# Mutating a nanobody against glyceraldehyde-3-phosphate dehydrogenase

The target is a portion of the glycolytic enzyme glyceraldehyde-3-phosphate dehydrogenase from Spiruromorpha nematodes. Its binding site spans helices and loops that mix aromatic and charged side chains. All structures and binding effects described here are computed, not measured.

Target sequence: MSKPKVGINGFGRIGRLVLRAAVEKDTVDVVSVNDPFINMDYMVYMFKYDSTHGRFKGTVTAEGGKLVVSSTGKSTHKITVHNSKDPKEIPWGTDGAEYVVESTGVF

Starting nanobody: EVQLVESGGGLVQTGGSLRLSCTASGSISSFQPMGWYRQVPGTQYELVAGILSNGITYYEDSVKGRFTISRDNAKNTLYLQMNSLKPEDTGMYYCAGELRVTGRRSWGQGTQVTVSS

Predicted starting complex, target first:
């Protein structure tokens, strides 16, 4: 019954939708995210304020070098951020990810 | 696909100002978010500023208070007003946006900004 640990490759619109669904449903643990162009502070800005997918009801912060996200009343996801252009170099397993969601159209 | 074209770069002395423009071939409202990036040769791309359709802006700390991002939907143009320019602001400046429909990022070709001491 433990939640699967997942990584997300890409923090564009699709990657943000995946993260939102994951934290709202709270059925997986997001442990890692990569985007070569979107740093952690910009991820906070985009996730918090982009209302294209409806306002996120919860918190998103950058703390201790991690993206920290929780939907109201749900568990907290502490997410390691990578900014690599080569996803093969990302240590998904070291971050704890058992699965990686490919959410980019560019890679 | 909507294309983005930057203009307004050039050579300017330290302390000077430039305004960059980014014109979309279709409706600029096709993008959410939009932003400006820059690259100095031999370095990674650096986000400079971003803007959402609701007007909420983001700025990198190094440009806060000196640069202003804005958009004019009637002119299909994104702007970057750059004041109090420093040699460290030298680089190729790129307009970028994320298409609402597909989520794909679209990038312009870049415009060179050179700040002399």
């Amino acid at each position: 019954m433990s939640k699967p640990k997942v990584g997300i490759n890409g923090f564009g619109r699709i990657g943000r939708l995946v993260l939102r669904a994951a934290v709202e449903k709270d059925t997986v643990d997001v442990v890692s995210v990569n985007d070569p162009f979107i740093n952690m502070d910009y991820m906070v800005y985009m996730f918090k304020y982009d209302s294209t997918h409806g306002r996120f009801k919860g918190t998103v912060t950058a703390e201790g070098g991690k993206l920290v996200v929780s939907s109201t009343g749900k568990s907290t996801h502490k997410i390691t951020v990578h900014n690599s252009k080569d996803p093969k170099e990302i240590p998904w397993g070291t971050d704890g990810a058992e699965y990686v969601v490919e959410s980019t159209g560019v890679f | 696909e909507v294309q983005l074209v930057e203009s307004g770069g050039g050579l300017v002395q330290t302390g000077g100002s430039l305004r960059l423009s980014c014109t979309a071939s279709g409706s600029i409202s096709s993008f959410q978010p939009m932003g400006w990036y820059r690259q100095v040769p031999g370095t990674q791309y650096e986000l400079v500023a971003g803007i959402l359709s609701n007007g909420i802006t983001y700025y990198e700390d190094s440009v806060k208070g000196r640069f202003t991002i804005s958009r004019d939907n009637a002119k299909n143009t994104l702007y970057l007003q750059m004041n109090s320019l420093k040699p460290e602001d030298t680089g190729m400046y790129y307009c970028a946006g994320e298409l609402r429909v597909t989520g794909r990022r679209s990038w312009g070709q870049g415009t060179q900004v050179t700040v002399s001491s």

Numbering is sequential along each chain. The nanobody's CDR2 loop lies against target Tyr42, Tyr45 and Tyr49, its framework covers target Phe37, and CDR3 reaches target Arg13, Arg16 and Asp35. Each variant mutates the nanobody and is compared with the baseline, the best design so far.

## Gln32Ser

Gln32Ser in CDR1 outperforms the starting design in silico. Glutamine's hydrogen bond to target Asp50 gives way to a backbone hydrogen bond with target Arg13, and binder Asn54 gains a bond to target Ser51. The smaller residue may let the loops settle more comfortably. This variant becomes the baseline.

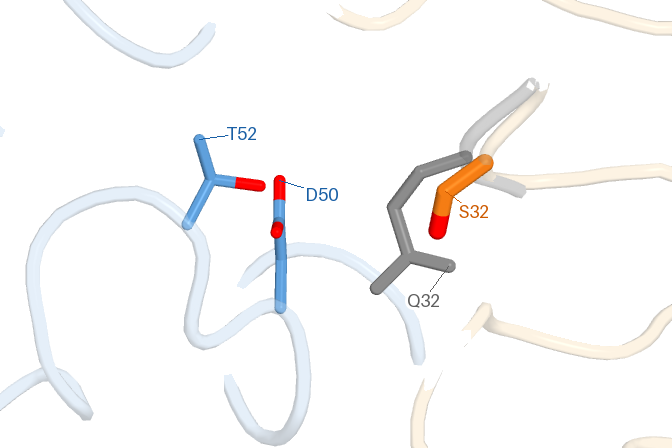
Gln32Ser beside target Asp50 and Thr52, with the old side chain gray, the new one orange and target residues blue. The close-ups each come from a single predicted structure, whose polar contacts are dashed; the text goes by what most predictions agree on, which may be fewer bonds.

## Leu52Pro

Leu52Pro in CDR2 is predicted to be very damaging. Leucine packs against target Tyr45 and Tyr49 and hydrogen-bonds to Tyr45 through its backbone. Proline, which lacks an amide hydrogen and restricts the backbone, keeps only the Tyr45 packing. New contacts form elsewhere, but hydrogen bonds to target Phe37, Asn39 and Ser51 vanish, suggesting a wider disturbance.

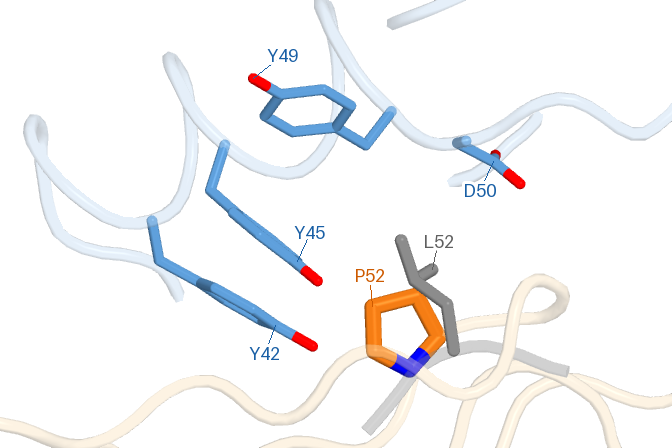
Leu52Pro with target Tyr42, Tyr45, Tyr49 and Asp50.

## Asn54Ala and Tyr58Asp

With Asn54Ala and Tyr58Asp in CDR2, computed binding goes down sharply, and no reliable complex emerges. In the baseline, Asn54 hydrogen-bonds to target Ser51 and the Tyr49 backbone, while Tyr58 rests on target Asp41, Tyr42 and Tyr45. Alanine has no polar side chain, and aspartate trades a broad ring for a negative charge, so either could be responsible.

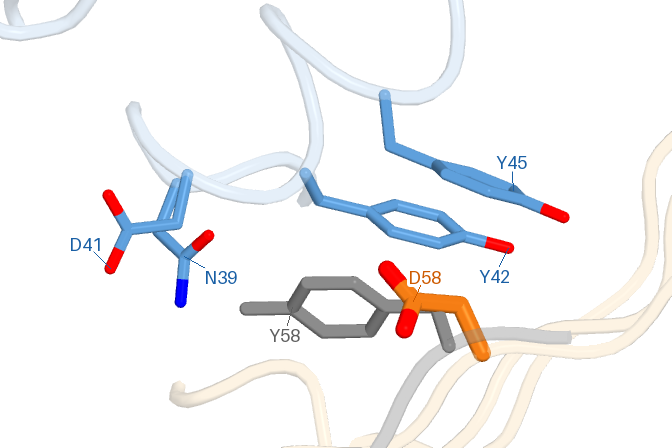
Tyr58Asp with target Asn39, Asp41, Tyr42 and Tyr45.

## Tyr58Ile and Ala96Ser

Pairing Tyr58Ile with Ala96Ser weakens the modelled interaction. Isoleucine still meets target Tyr42 and Tyr45 but misses Asp41, and hydrogen bonds to target Asn39 and Ser51 are lost. Position 96 in CDR3 has no consistent target contact with either residue, though an indirect effect remains possible.

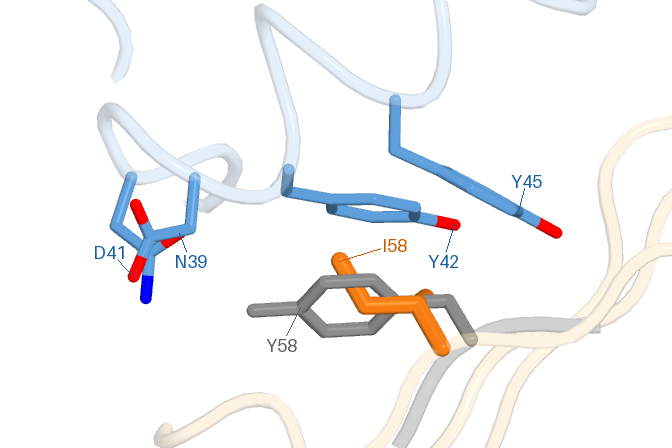
Tyr58Ile with target Asn39, Asp41, Tyr42 and Tyr45.

## Thr57Pro and Ser106Tyr

Together, Thr57Pro in CDR2 and Ser106Tyr in CDR3 are predicted to be advantageous. The contacts do not explain why: position 57 only grazes target Tyr45 before and after, position 106 makes no lasting contact, and binder Asn54 loses its bond to target Ser51. Proline might stiffen CDR2, but neither mutation can be credited alone. Both enter the baseline.

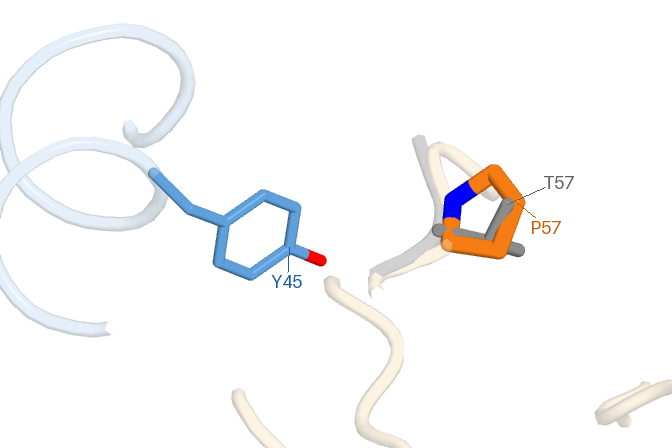
Thr57Pro beside target Tyr45.

## Ser32Glu and Pro57Thr

The variant carrying Ser32Glu and Pro57Thr underperforms in silico. In this baseline, Ser32 merely brushes target Arg16. Glutamate makes a backbone hydrogen bond to target Arg13 but brings negative charge near target Asp50, a plausible penalty. Position 57 keeps its marginal contact, while binder Glu60 loses its bond to target Asn39.

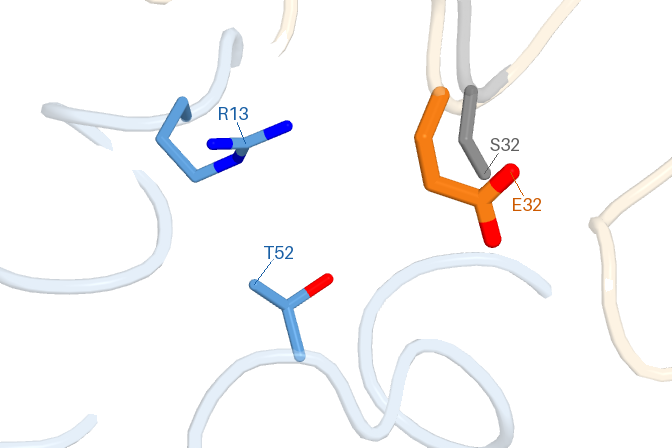
Ser32Glu with target Arg13 and Thr52.

## Pro57Val and Arg104His

Combining Pro57Val with Arg104His is predicted to be harmful. Valine, like proline, skims target Tyr45. In CDR3, histidine packs against target Phe107 where arginine scarcely reached Val106, and binder Glu98 gains a salt bridge to target Arg13. These added contacts leave the decline unexplained.

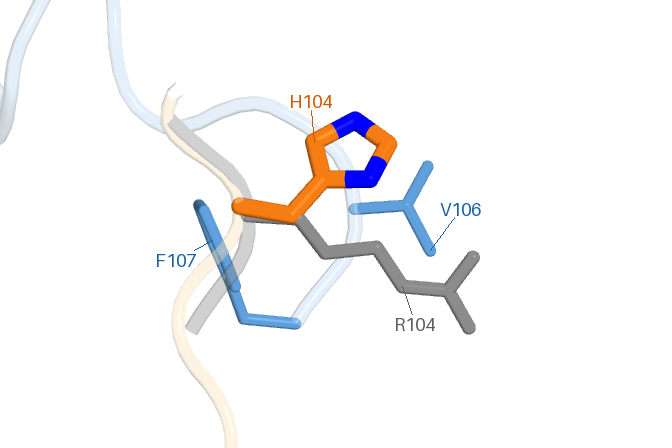
Arg104His with target Val106 and Phe107.

## Gly103Tyr

Gly103Tyr in CDR3 makes the modelled interaction weaker. Glycine hardly meets target Arg13, whereas tyrosine packs against both Arg13 and Ile14. The loop may need glycine's backbone freedom more than it needs extra contact.

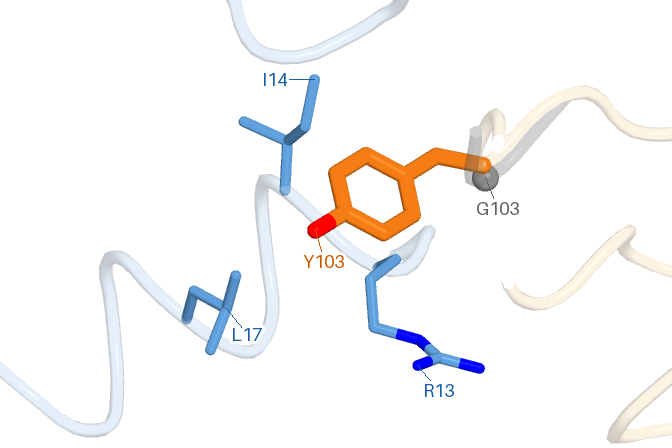
Gly103Tyr with target Arg13, Ile14 and Leu17.

## Leu52Ile and Tyr58Asn

Computed binding drops steeply with Leu52Ile and Tyr58Asn. Isoleucine preserves leucine's contacts with target Tyr45 and Tyr49 but not Asp50, and asparagine retains target Tyr42 and Tyr45 but not Asp41. Hydrogen bonds to target Asn39 and the Tyr49 backbone also disappear. Two modest changes in shape may together loosen CDR2.

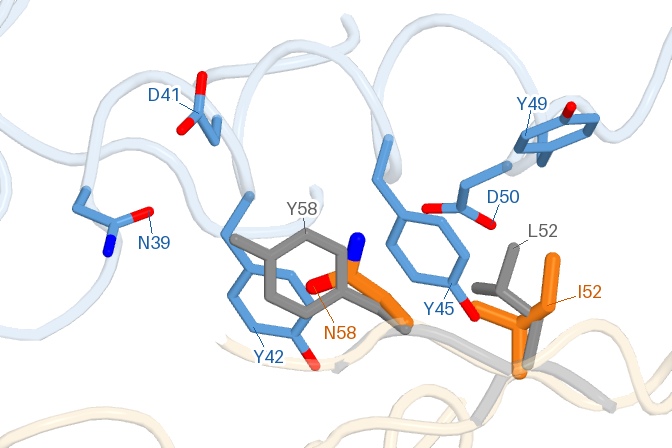
Leu52Ile and Tyr58Asn with target Asn39, Asp41, Tyr42, Tyr45, Tyr49 and Asp50.

## Arg104Met

Arg104Met is predicted to be tolerated, with essentially no change. Both side chains only brush target Val106, so the positive charge appears dispensable here. The baseline keeps arginine.

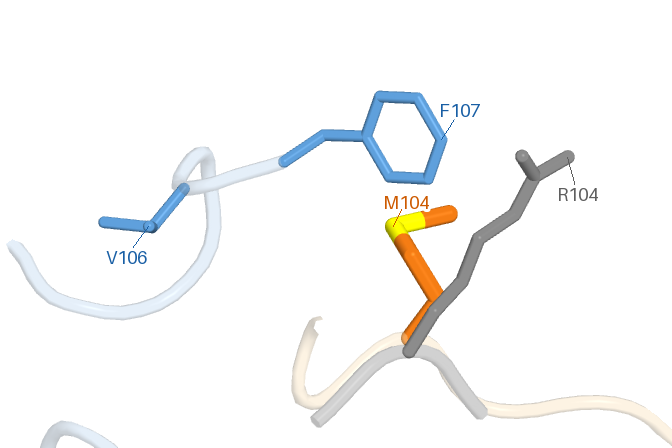
Arg104Met with target Val106 and Phe107.

## Glu98Trp

Glu98Trp in CDR3 underperforms in silico by a wide margin. Glutamate packs against target Gly12 and Arg13, hydrogen-bonds to the Arg13 backbone and forms a salt bridge with Arg16. The bulky, uncharged tryptophan lies against target Ile38 instead. Binder Arg100 and Arg105 also lose their links to target Arg13 and Asp35, and new packing elsewhere apparently cannot compensate.

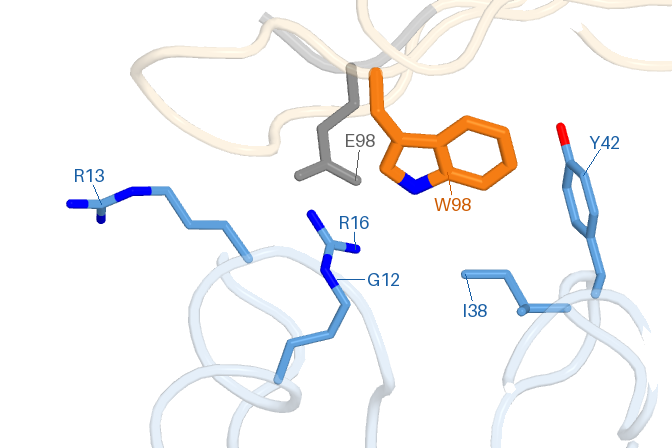
Glu98Trp with target Gly12, Arg13, Arg16, Ile38 and Tyr42.

## Glu98Asp

Computed binding goes down with Glu98Asp. Aspartate keeps the charge but is one methylene shorter, and it holds none of glutamate's contacts steadily. The salt bridge from binder Arg105 to target Asp35 goes too. Charge seems useful here only with enough reach.

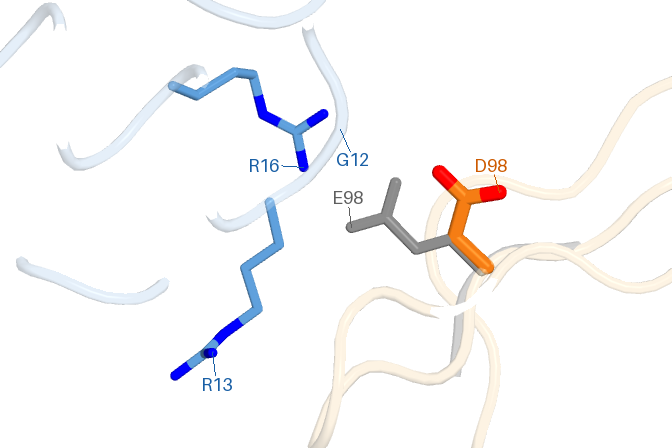
Glu98Asp with target Gly12, Arg13 and Arg16.

## Ser32Asn and Tyr58Gly

Ser32Asn with Tyr58Gly is predicted to be damaging. Asparagine adds hydrogen bonds to target Asp50 and Thr52, and binder Asn54 regains target Ser51. Glycine, however, reduces the tyrosine's broad packing to a faint touch on target Tyr45. That loss may outweigh the polar gains, although the effects are not separated.

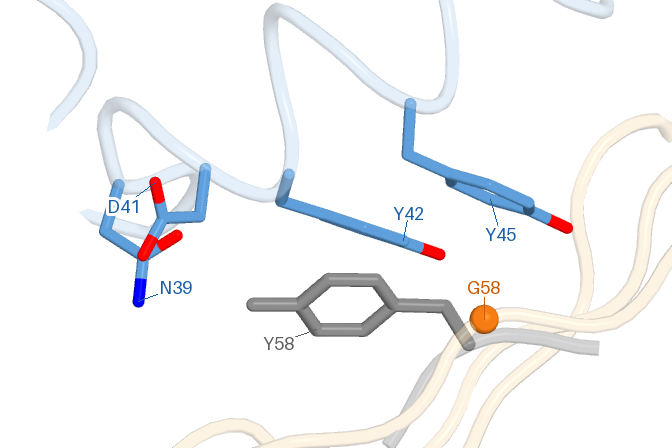
Tyr58Gly with target Asn39, Asp41, Tyr42 and Tyr45.

## Gly50Thr and Ile56Tyr

The modelled interaction gets much weaker with Gly50Thr and Ile56Tyr in CDR2. Threonine packs against and hydrogen-bonds to target Tyr42, which glycine only skirted. The new tyrosine retains isoleucine's backbone bond to target Tyr45 and packing on Tyr49. Elsewhere, contacts with target Met46 and Arg13 appear while those with Asn39 and Gly12 are lost. The added bulk may shift the nanobody, but the contacts hardly account for so large a decline.

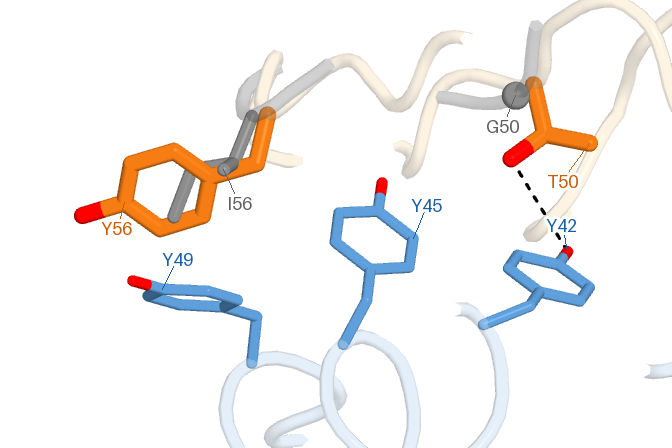
Ile56Tyr and Gly50Thr with target Tyr42, Tyr45 and Tyr49.

## Pro33Met and Arg105Pro

Pro33Met in CDR1 and Arg105Pro in CDR3 jointly underperform in silico. Methionine extends proline's packing on target Met46 to Asp50, but replacing arginine removes the salt bridge to target Asp35. Binder Glu98 gains a salt bridge with target Arg13 yet comes near the like-charged Asp50, and CDR2 loses contacts with target Tyr49 and Asp50. Either mutation could drive the decline.

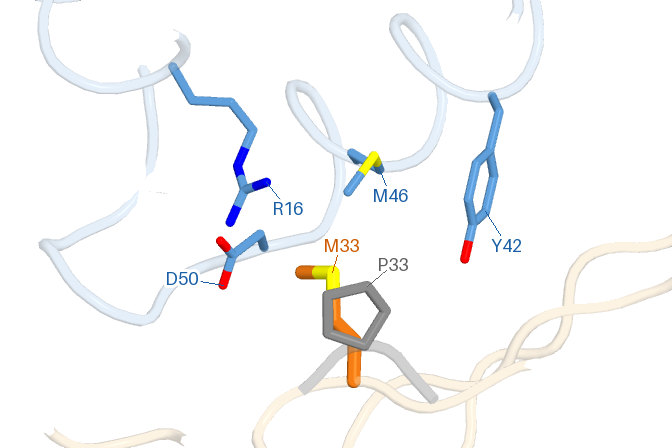
Pro33Met with target Arg16, Tyr42, Met46 and Asp50.

## Pro57Leu

Pro57Leu is predicted to be harmful. Both residues make only glancing contact with target Tyr45, so the contacts offer no explanation. Since threonine and valine also appear in variants with weaker predictions, proline may help by holding the shape of CDR2.

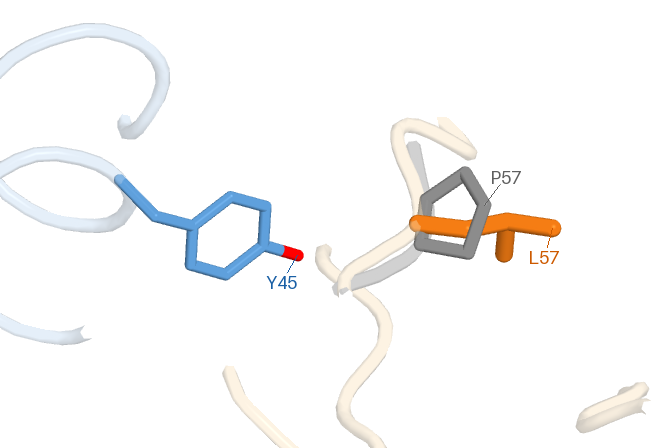
Pro57Leu beside target Tyr45.

## Glu98Leu

With Glu98Leu, the modelled interaction gets weaker. Leucine lightly touches target Gly12, Arg16, Ile38 and Met46, but its side chain can form neither a hydrogen bond nor a salt bridge. Taken with tryptophan and aspartate, this suggests that the position needs both glutamate's length and its charge.

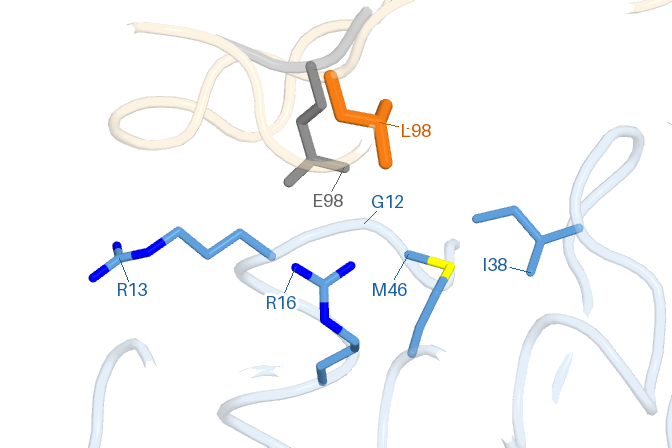
Glu98Leu with target Gly12, Arg13, Arg16, Ile38 and Met46.

## Tyr58Glu

Tyr58Glu lowers computed binding. Glutamate still meets target Tyr42 and Tyr45 but loses Asp41, and binder Leu52 slips off target Asp50. This single mutation supports the inference from the paired ones: tyrosine's broad ring covers this patch better than any replacement tried.

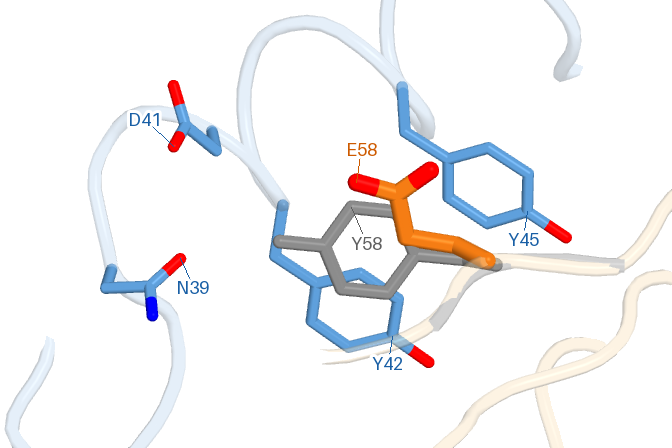
Tyr58Glu with target Asn39, Asp41, Tyr42 and Tyr45.

## The resulting design and what the target favors

The best design carries Gln32Ser, Thr57Pro and Ser106Tyr. It far outperforms the starting nanobody in silico, and its interface is predicted with confidence.

Final nanobody: EVQLVESGGGLVQTGGSLRLSCTASGSISSFSPMGWYRQVPGTQYELVAGILSNGIPYYEDSVKGRFTISRDNAKNTLYLQMNSLKPEDTGMYYCAGELRVTGRRYWGQGTQVTVSS

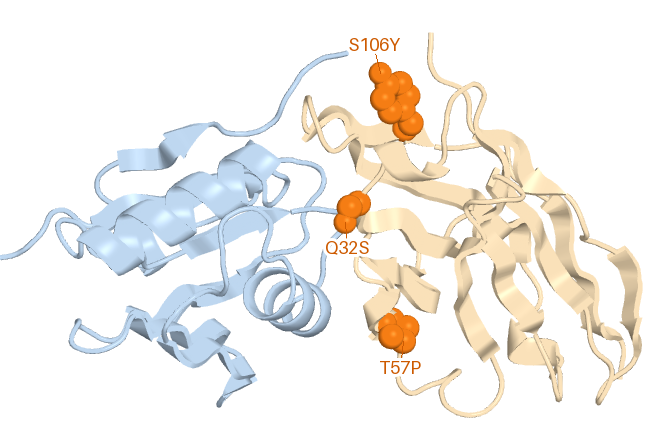
The whole final complex, with the target pale blue, the nanobody pale orange and the side chains that differ from the start as orange spheres.

The predictions favor a binder that covers the target's tyrosine-rich helix with CDR2: leucine at 52 and isoleucine at 56, both hydrogen-bonding to target Tyr45 through their backbones, and tyrosine at 58. In CDR3 they favor a long acidic side chain, Glu98, reaching target Arg13 and Arg16. Serine at 32 and proline at 57 are preferred despite little direct contact, while position 104 accepts methionine.

Other contacts persist without having been tested singly. Binder Tyr37, Tyr45 and Trp107 surround target Phe37, binder Leu47 meets target Tyr42, and binder Pro33 meets target Met46. Binder Asn54, Glu60, Arg100 and Arg105 make polar links to target Tyr49, Asn39, Arg13 and Asp35, respectively.

The predictions argue against proline at 52, losing the ring at 58, shortening or neutralizing Glu98, and adding bulk at Gly103. Paired mutations also suggest caution about enlarging binder positions 50 and 56 together, or placing negative charge near target Asp50.